Side-chain recognition between an antibody Fv and a Halomonas GIY-YIG protein

The target is a GIY-YIG domain-containing protein from Halomonas: MSDQILSLKLLGYWTDEQLGEIPDVSGIFCVYAGTAAAEGEPGIERLLYIGESGDVRQRIRHHELRDKWINRLEAGETLCYSVAAATYVYRERLEAALVHVHKPPVNQDYIDRFPFDKTEMHLRGRTDKLMSQFIVERLD

The starting binder is an antibody Fv: VH: QVQLVQSGAEVKKPGASVKVSCKASGYTFTDRHMHWVRQAPGQGLEWMGYIIPRGGLTKYNEKFKGKATMTSDTSASTAYMELSSLRSDDTAVYYCARGLGETHIFDYWGQGTTVTVSS VL: DIVMTQSPSTLSASVGDRVTITCKASQSISNDLAWYQQKPGKAPKLLISDASTLHSGVPSRFSGSGSGTEFTLTISSLQPDDFATYFCQQVNDRPLTFGQGTKLEIK

This is the structural model for those sequences.
């Protein structure tokens, strides 16, 4: 392993009703509590969970933690999503870096450890609830 | 020369446990994930999980959670897999396998450890 | 789980034949597929990574192709050393899964 500078472009946001519109890509997905709007984009309230998959749309649709995501919603809120394409080579490292720094309430792995070499992250696009640039150091 | 040398064959009774070792050489042990794969007699290959030797993080196939425990000793460049509460259908050859780079493609395999569970 | 289905399960062929083994994924896995060769009593050996990249030391008569859901392993001119069982493996998502295997037998 070696130190890396990695970039992601976050696409979104989609409500749970719009799940079928999420691109079917390999990469990172983020789960939020948000508010649907009658017109326009949903309002994003809080980051709940960050994951990775070879097919982010299918993973979101069938995720075993969906009930935990739903339990974090307040009245009038719905699940909302953003995604970023990434190859399988860095998918786990990207997830780990994002989870370690943001500590979303539903994530359990990588909270108190980061088992990869130094990773510098650059995020663009839909980053309202994410740090757009940060460095994560190895922490065993 | 990359080598993965596993511990020898084991014969166990139902209910016992077994710990298989996989000693790595010819590369920096902490630079690669270590996977475990089983092959029951006359059957195909089944991925069990991996360990990241730096820090000991594990990812298991859900089927083997509670059955398998993967650990490593970085000072000995050795990965371990312990199987608990053995049953006759745990009889198989167990392989360790090294990831290619940070990928989950296996470029080097151990020779396999036969575990036989019989009453 | 992503199911990998190989065909045929058994293939009988002669030295010099061109043989093709197919692997089908239950969902798109892009090119995230490896091929392995396994001889009786031995560990598998990596032949091909990323669907088509020949691993170092593997004879050039082996080739792989495909993307998405359908993949092939081809041996252009079968040699005596090639009689073995062949497995595909997807590495697109966990759990990592293998095809059930194709046994290549001498005719």
């Amino acid at each position: 392993m070696s130190d890396q500078i990695l970039s992601l472009k976050l696409l979104g946001y989609w409500t749970d009703e719009q799940l079928g519109e999420i691109p079917d890509v390999s990469g990172i997905f983020c789960v939020y509590a948000g508010t649907a709007a009658a017109e326009g984009e949903p309002g994003i309230e809080r980051l709940l969970y960050i994951g990775e998959s070879g097919d982010v749309r299918q993973r979101i649709r069938h995720h075993e933690l969906r009930d935990k995501w739903i339990n974090r919603l307040e009245a009038g809120e719905t699940l909302c999503y953003s995604v970023a394409a990434a190859t399988y080579v860095y998918r786990e490292r990207l997830e780990a870096a994002l989870v370690h720094v943001h500590k979303p309430p539903v994530n359990q792995d990588y909270i108190d450890r980061f088992p990869f070499d130094k990773t510098e992250m650059h995020l663009r696009g839909r980053t309202d609830k994410l740090m757009s640039q940060f460095i994560v150091e190895r922490l065993d | 020369q990359v080598q993965l040398v596993q511990s020898g064959a084991e014969v166990k009774k139902p209910g016992a446990s077994v710990k298989v070792s996989c000693k790595a050489s010819g590369y920096t042990f902490t630079d690669r994930h270590m996977h475990w794969v089983r092959q029951a007699p006359g059957q195909g290959l089944e991925w069990m999980g991996y360990i990241i030797p730096r820090g000991g993080l594990t990812k298991y196939n859900e089927k083997f959670k509670g059955k398998a425990t993967m650990t490593s000793d970085t000072s000995a460049s050795t990965a371990y897999m312990e199987l608990s509460s053995l049953r006759s259908d745990d009889t198989a050859v167990y392989y360790c396998a090294r990831g290619l780079g940070e990928t989950h493609i296996f470029d080097y395999w151990g020779q396999g450890t036969t575990v036989t569970v019989s009453s | 789980d992503i199911v990998m289905t190989q065909s045929p399960s058994t293939l009988s062929a002669s030295v010099g034949d061109r043989v093709t083994i197919t692997c089908k994924a239950s969902q798109s896995i892009s090119n995230d597929l490896a091929w392995y060769q396994q001889k009786p009593g031995k560990a598998p050996k990596l032949l091909i990574s990323d669907a088509s990249t020949l691993h170092s030391g593997v004879p050039s008569r082996f080739s792989g192709s495909g993307s998405g859901t359908e993949f092939t392993l081809t041996i252009s001119s079968l040699q005596p050393d090639d009689f073995a069982t062949y497995f595909c493996q997807q590495v697109n998502d966990r759990p990592l899964t293998f095809g059930q295997g194709t046994k290549l037998e001498i005719k």

The site is built mostly from loops. It includes a polar stretch from E52 to D55, a hydrophobic run from Y88 to Y90 leading into the helical R91, E92 and R93, and a mixed segment from D109 to D117. Binder residues are marked heavy or light, and numbering is sequential along each chain. All structures and effects on binding are computed, and none has been measured. Each candidate is compared with the parent, the best design up to that point.

For the heavy R54D candidate, the interface is predicted to bind worse. The swap reverses a charge in CDR-H2, but neither the starting design nor the candidate can be placed reliably on the target, so no contact explains the loss. Arginine stays.

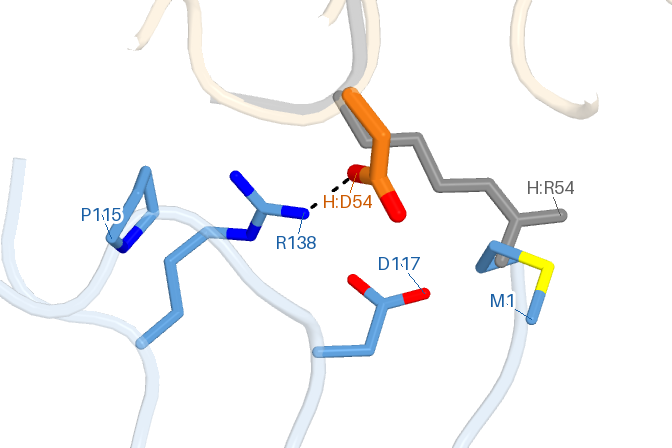
Heavy R54D is overlaid near target M1, P115, D117 and R138, with the old side chain gray, the new one orange and the target's residues blue. Each close-up shows one of several predicted models, with close polar atoms joined by dashes; the text goes by what most predictions agree on, which may be fewer bonds.

On prediction, light Q27H would make binding weaker. A flexible amide in CDR-L1 becomes a stiffer imidazole ring. The binding geometry is uncertain with either residue, which leaves the cause open, and glutamine is kept.

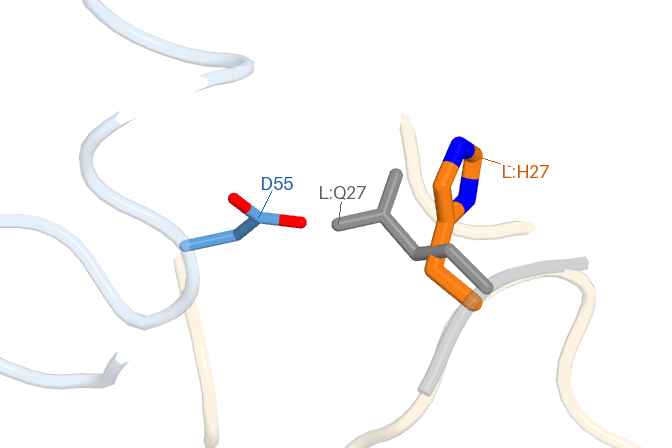
Light Q27H is shown beside target D55.

The swap light R94Y is expected to loosen the binder's hold. It trades a positive charge in CDR-L3 for a neutral aromatic ring. Again there is no dependable structure to interpret, and the parent is unchanged.

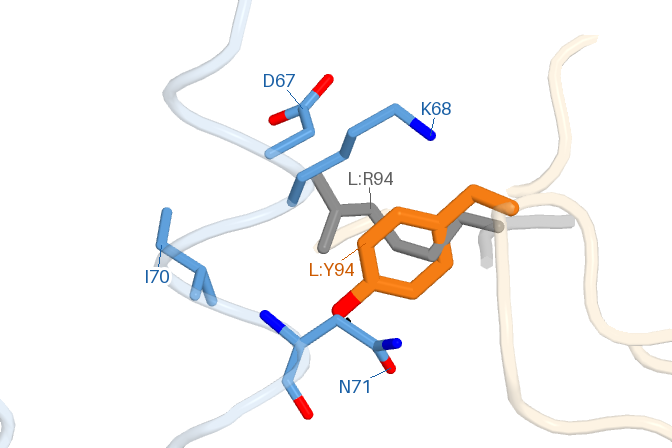
Light R94Y is overlaid near target D67, K68, I70 and N71.

Modelled binding with light N92H improves greatly. The complex now has a well-defined arrangement, in which this CDR-L3 histidine lies against target G54 and hydrogen-bonds to its backbone, while its own main chain bonds to target R91. Glycine leaves its backbone accessible, and a flat, polar ring can both cover it and bond to it. The smaller asparagine may be unable to do both. This candidate becomes the parent.

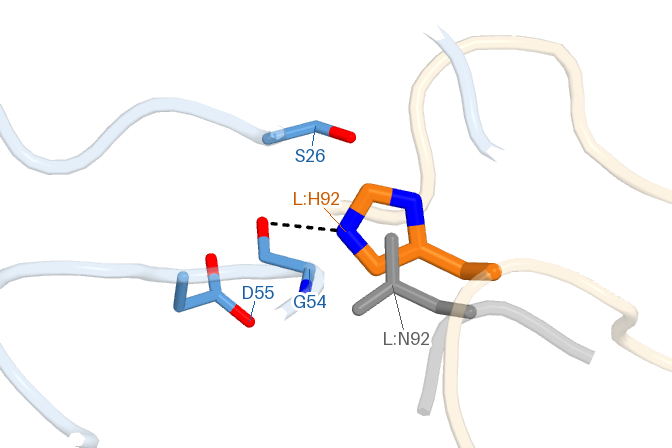
Light N92H is shown with target S26, G54 and D55.

Computed against this parent, light R94L is strongly negative for binding. The arginine forms salt bridges with target E52 and E92, linking two parts of the site. Leucine offers nothing to either carboxylate, which probably explains why the candidate has no settled position on the target. Arginine is retained.

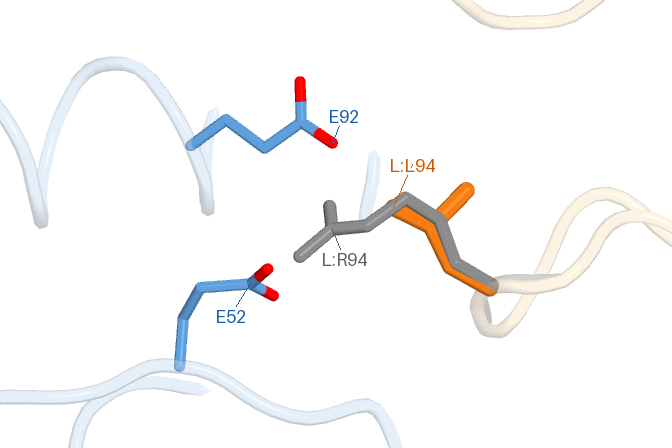
Light R94L is overlaid beside target E52 and E92.

The heavy G55Q candidate is predicted to bind far worse. In the parent, the backbone of this CDR-H2 glycine hydrogen-bonds to target R113, whereas the candidate cannot be positioned with confidence. Glycine permits tight turns and close approaches, so a side chain may distort the loop or crowd the target. The swap is dropped.

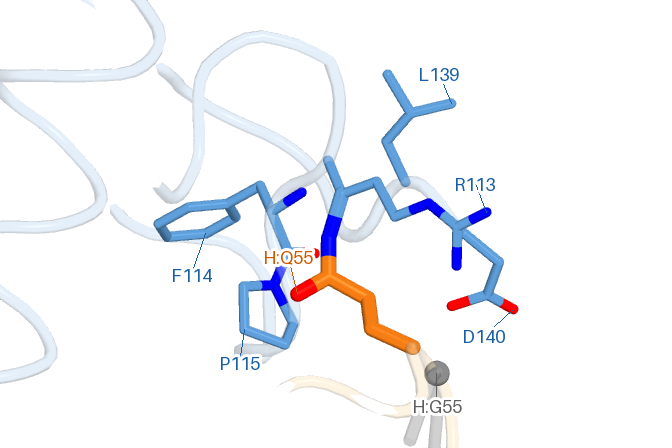
Heavy G55Q is shown with target R113, F114, P115, L139 and D140.

By the prediction, heavy E102R would make binding much weaker. The CDR-H3 glutamate rests against target M1, Y90 and R93 and forms a salt bridge with R93. Arginine would put one positive charge against another, a likely reason that no reliable complex emerges. Glutamate stays.

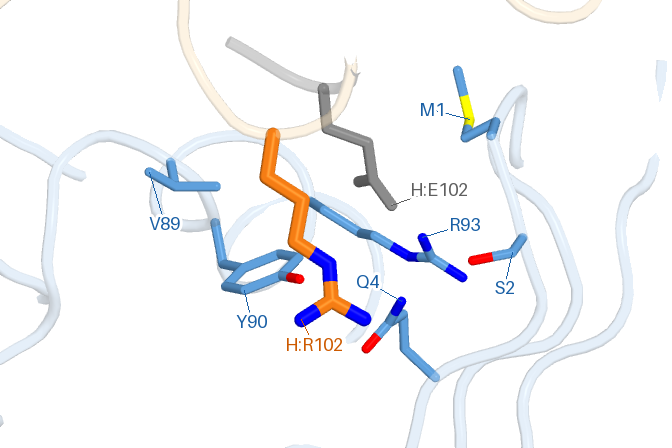
Heavy E102R is overlaid near target M1, V89, Y90 and R93.

With heavy D31L, the modelled hold on the target is far looser. The CDR-H1 aspartate only grazes target M1, yet with leucine the whole binding arrangement becomes uncertain. So faint a contact does not explain so large a loss. The parent stands.

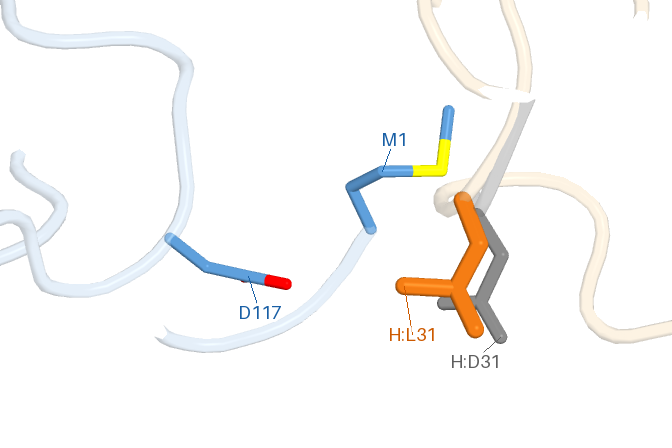
Heavy D31L is shown with target M1 and D117.

Predicted binding with heavy L57I/light D93N improves. At heavy 57, the branched isoleucine keeps leucine's contact with target Y110 and touches P115 in place of R113. At light 93, aspartate has a salt bridge to target R91 but sits close to the acidic E52 and D55. Asparagine gives up that bridge and the packing against target G54, keeps the hydrogen bonds to S53 and the G54 backbone, and adds one to D55.

Elsewhere, heavy H33 gains a hydrogen bond to target E92 and a contact with F116, and light H92 gains a hydrogen bond to target D55. Relief of charge repulsion is a plausible cause of the improvement, but the two swaps arrive together and neither can take the credit alone. Both are carried forward.

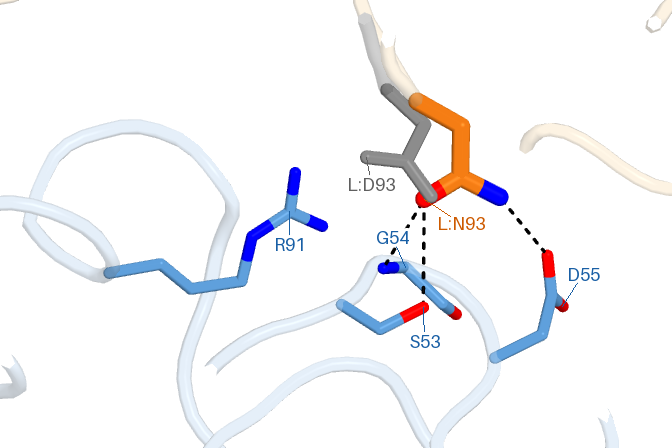
Light D93N is shown with target S53, G54, D55 and R91.

Computed on this new parent, light R94Y is strongly negative for binding. Arginine here forms a salt bridge with target E52, and the tyrosine candidate has no trustworthy placement. Both leucine and tyrosine fall short at this position, which suggests that bulk cannot stand in for the positive charge. Arginine remains.

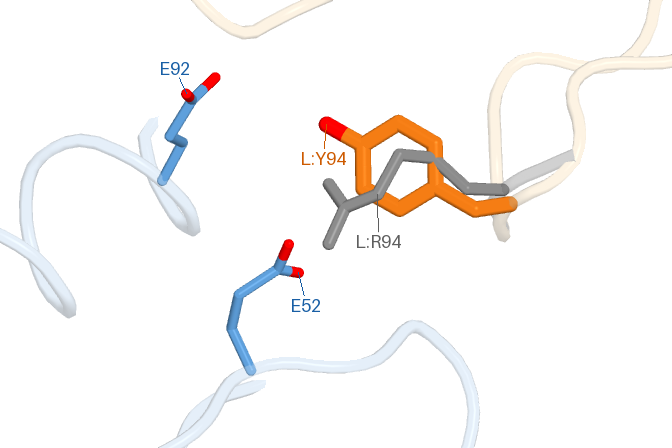
Light R94Y is overlaid beside target E52 and E92.

For heavy H33Y/H104D, the interface is expected to bind worse. Tyrosine at heavy 33 reproduces histidine's hydrogen bond to target E92 and its packing against E92 and F116. Heavy H104 only brushes target E92, and its replacement makes no lasting contact. Heavy I57 picks up a contact with target R113, while heavy Y50 no longer leans on E92. An added acid near that glutamate may be unfavorable, or the larger ring may displace its neighbors. The two effects cannot be separated, and neither swap is kept.

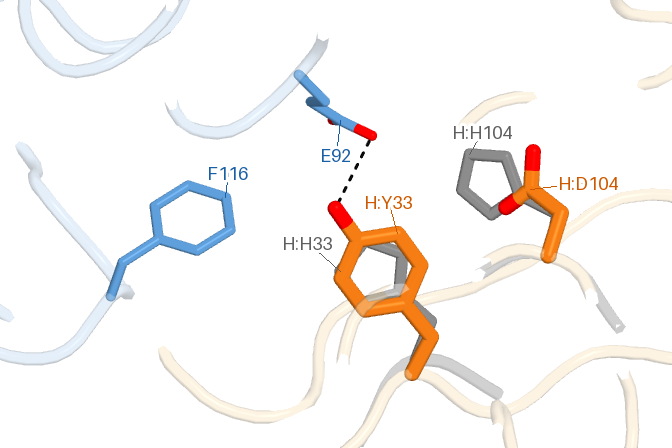
Heavy H33Y/H104D is shown with target E92 and F116.

As modelled, light V91I/N93D would make binding weaker. Isoleucine at light 91 meets target Y88 just as valine does. Aspartate at light 93 still bonds to target S53 and the G54 backbone and now packs against both residues, but it loses the hydrogen bond to D55 and returns a negative charge to the vicinity of E52 and D55. This fits the idea of repulsion, although the extra bulk at light 91 could also contribute. The parent is retained.

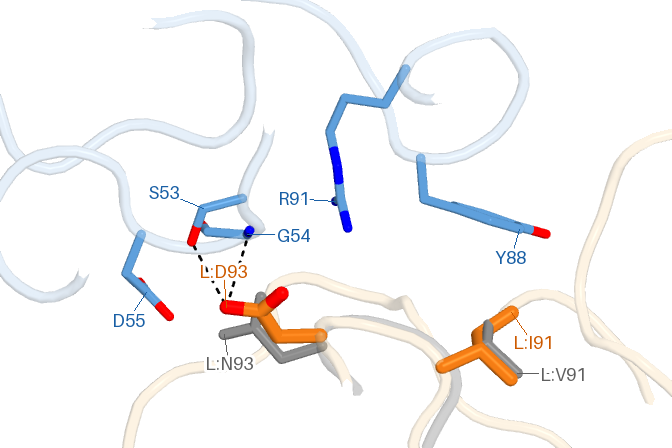
Light V91I/N93D is shown with target S53, G54, D55, Y88 and R91.

The swap light D50S tightens the predicted hold. Both aspartate and serine at this CDR-L2 position hydrogen-bond to target Y88, so the contacts alone do not account for the gain. A neutral hydroxyl may supply the bond at a lower cost in shedding water than a carboxylate does. Serine passes into the parent.

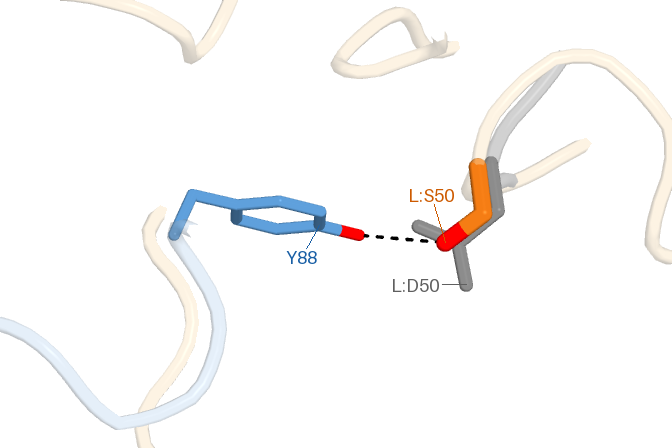
Light D50S is shown beside target Y88.

Computed binding with light S30L improves. Serine in CDR-L1 has no persistent partner on the target, and leucine just reaches target S26. It may cover a little more surface at the rim, though such a marginal contact is a thin explanation. Leucine is carried forward.

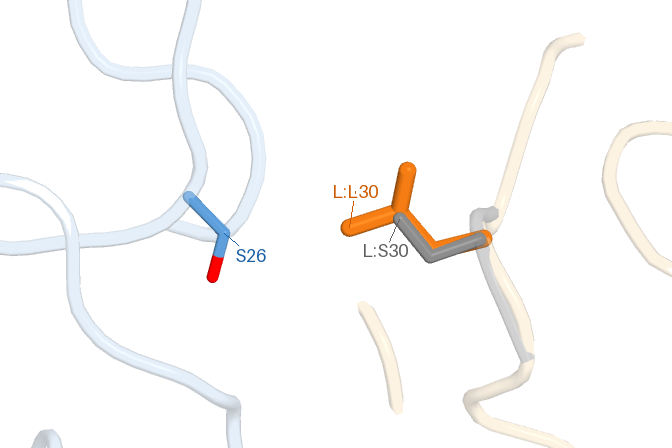
Light S30L is shown beside target S26.

Computed against the parent, light D32S is about flat for binding. Either side chain lies against target Y88, so the charge appears dispensable for that contact. Elsewhere, heavy D31 comes near the like-charged target D117. With no clear gain, the parent keeps its aspartate.

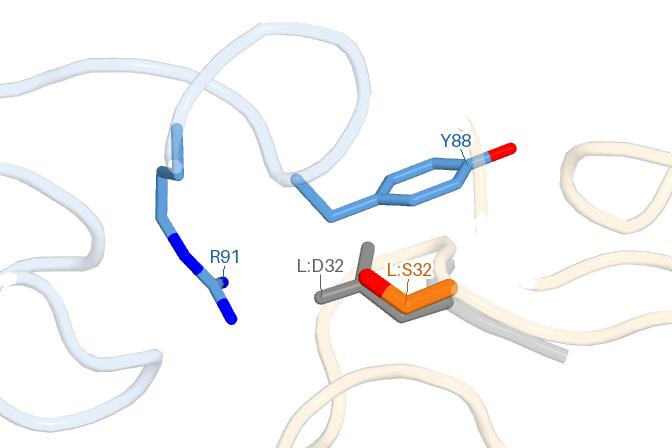
Light D32S is shown with target Y88 and R91.

The light D32V candidate is predicted to bind worse. Valine also rests against target Y88, so no lost contact explains the result. Since aspartate and serine perform alike, the position may prefer a polar group or have little room for a β-branched side chain. The swap is set aside.

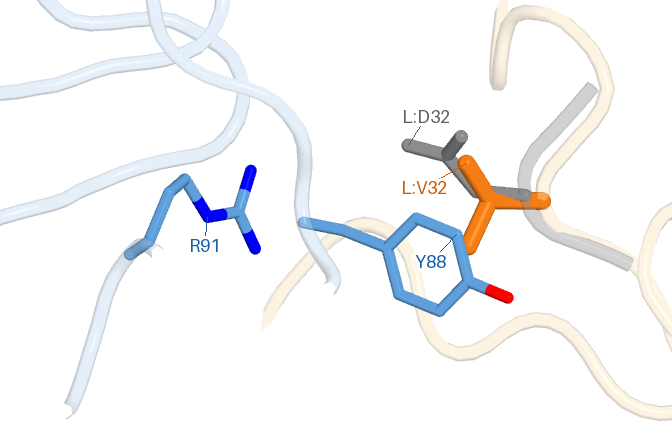
Light D32V is shown with target Y88 and R91.

On prediction, light H92L would make binding much weaker. Leucine preserves the packing against target G54 and the main-chain bond to R91, but loses histidine's hydrogen bonds to the G54 backbone and to D55. Filling the space appears insufficient. Because the polar asparagine also does poorly here, the position probably needs hydrogen bonding with the reach and shape of the imidazole ring. Histidine stays.

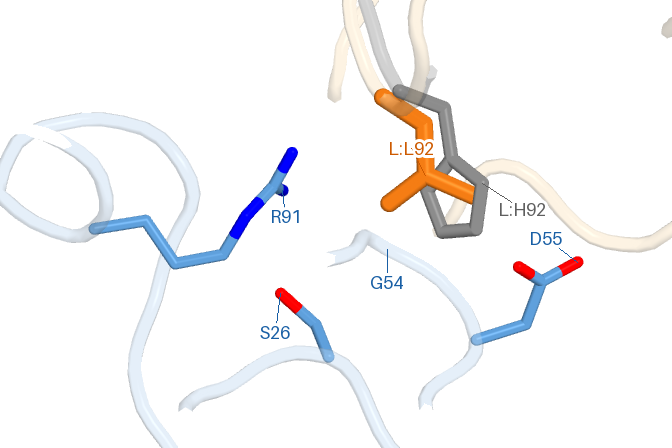
Light H92L is shown with target S26, G54, D55 and R91.

The best design of the series carries heavy L57I and light S30L/D50S/N92H/D93N. Its interface is modelled with confidence, and it is predicted to bind far better than the start.

Its sequence is: VH: QVQLVQSGAEVKKPGASVKVSCKASGYTFTDRHMHWVRQAPGQGLEWMGYIIPRGGITKYNEKFKGKATMTSDTSASTAYMELSSLRSDDTAVYYCARGLGETHIFDYWGQGTTVTVSS VL: DIVMTQSPSTLSASVGDRVTITCKASQSILNDLAWYQQKPGKAPKLLISSASTLHSGVPSRFSGSGSGTEFTLTISSLQPDDFATYFCQQVHNRPLTFGQGTKLEIK

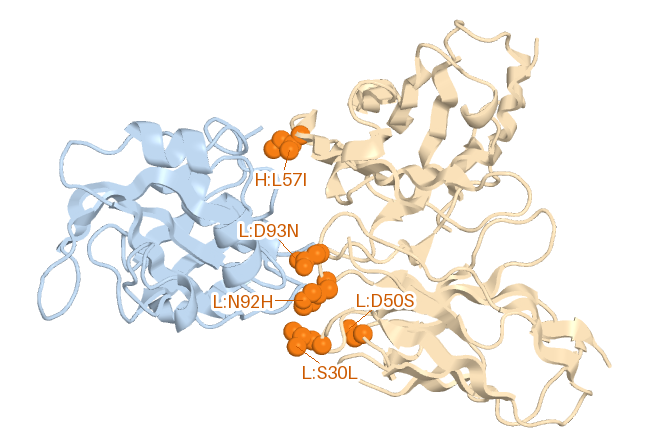
The whole final complex is shown with the target pale blue, the binder pale orange and the side chains that differ from the start as orange spheres.

Against this target, the predictions favor a polar CDR-L3 matched to the stretch from E52 to D55. Histidine at light 92 has the clearest support, covering target G54 while making hydrogen bonds, and arginine at light 94 pairs with target E52. A neutral amide at light 93 appears to suit this acidic patch, although the evidence comes only from paired swaps. Light Q27 adds a further hydrogen bond to target D55.

On the heavy chain, the predictions favor an acid at 102 facing target R93 and glycine at 55 beside target R113. In the final model, heavy R54 and K59 form salt bridges with target D117 and D109 respectively, heavy I52 and I57 cover target P115, and heavy H33 and Y50 hydrogen-bond to target E92. Target Y88 is surrounded by heavy T103 and I105 and light V91 and D32, with serine preferred to aspartate as its hydrogen-bond partner at light 50.

The changes to avoid, on these predictions, are removing or reversing the paired charges at light 94 and heavy 54 and 102, placing a long side chain at heavy 55, and putting aliphatic residues at light 92, light 32 or heavy 31. Leucine is favored at light 30, at the edge of the site, where it displaces no steady polar contact with the target.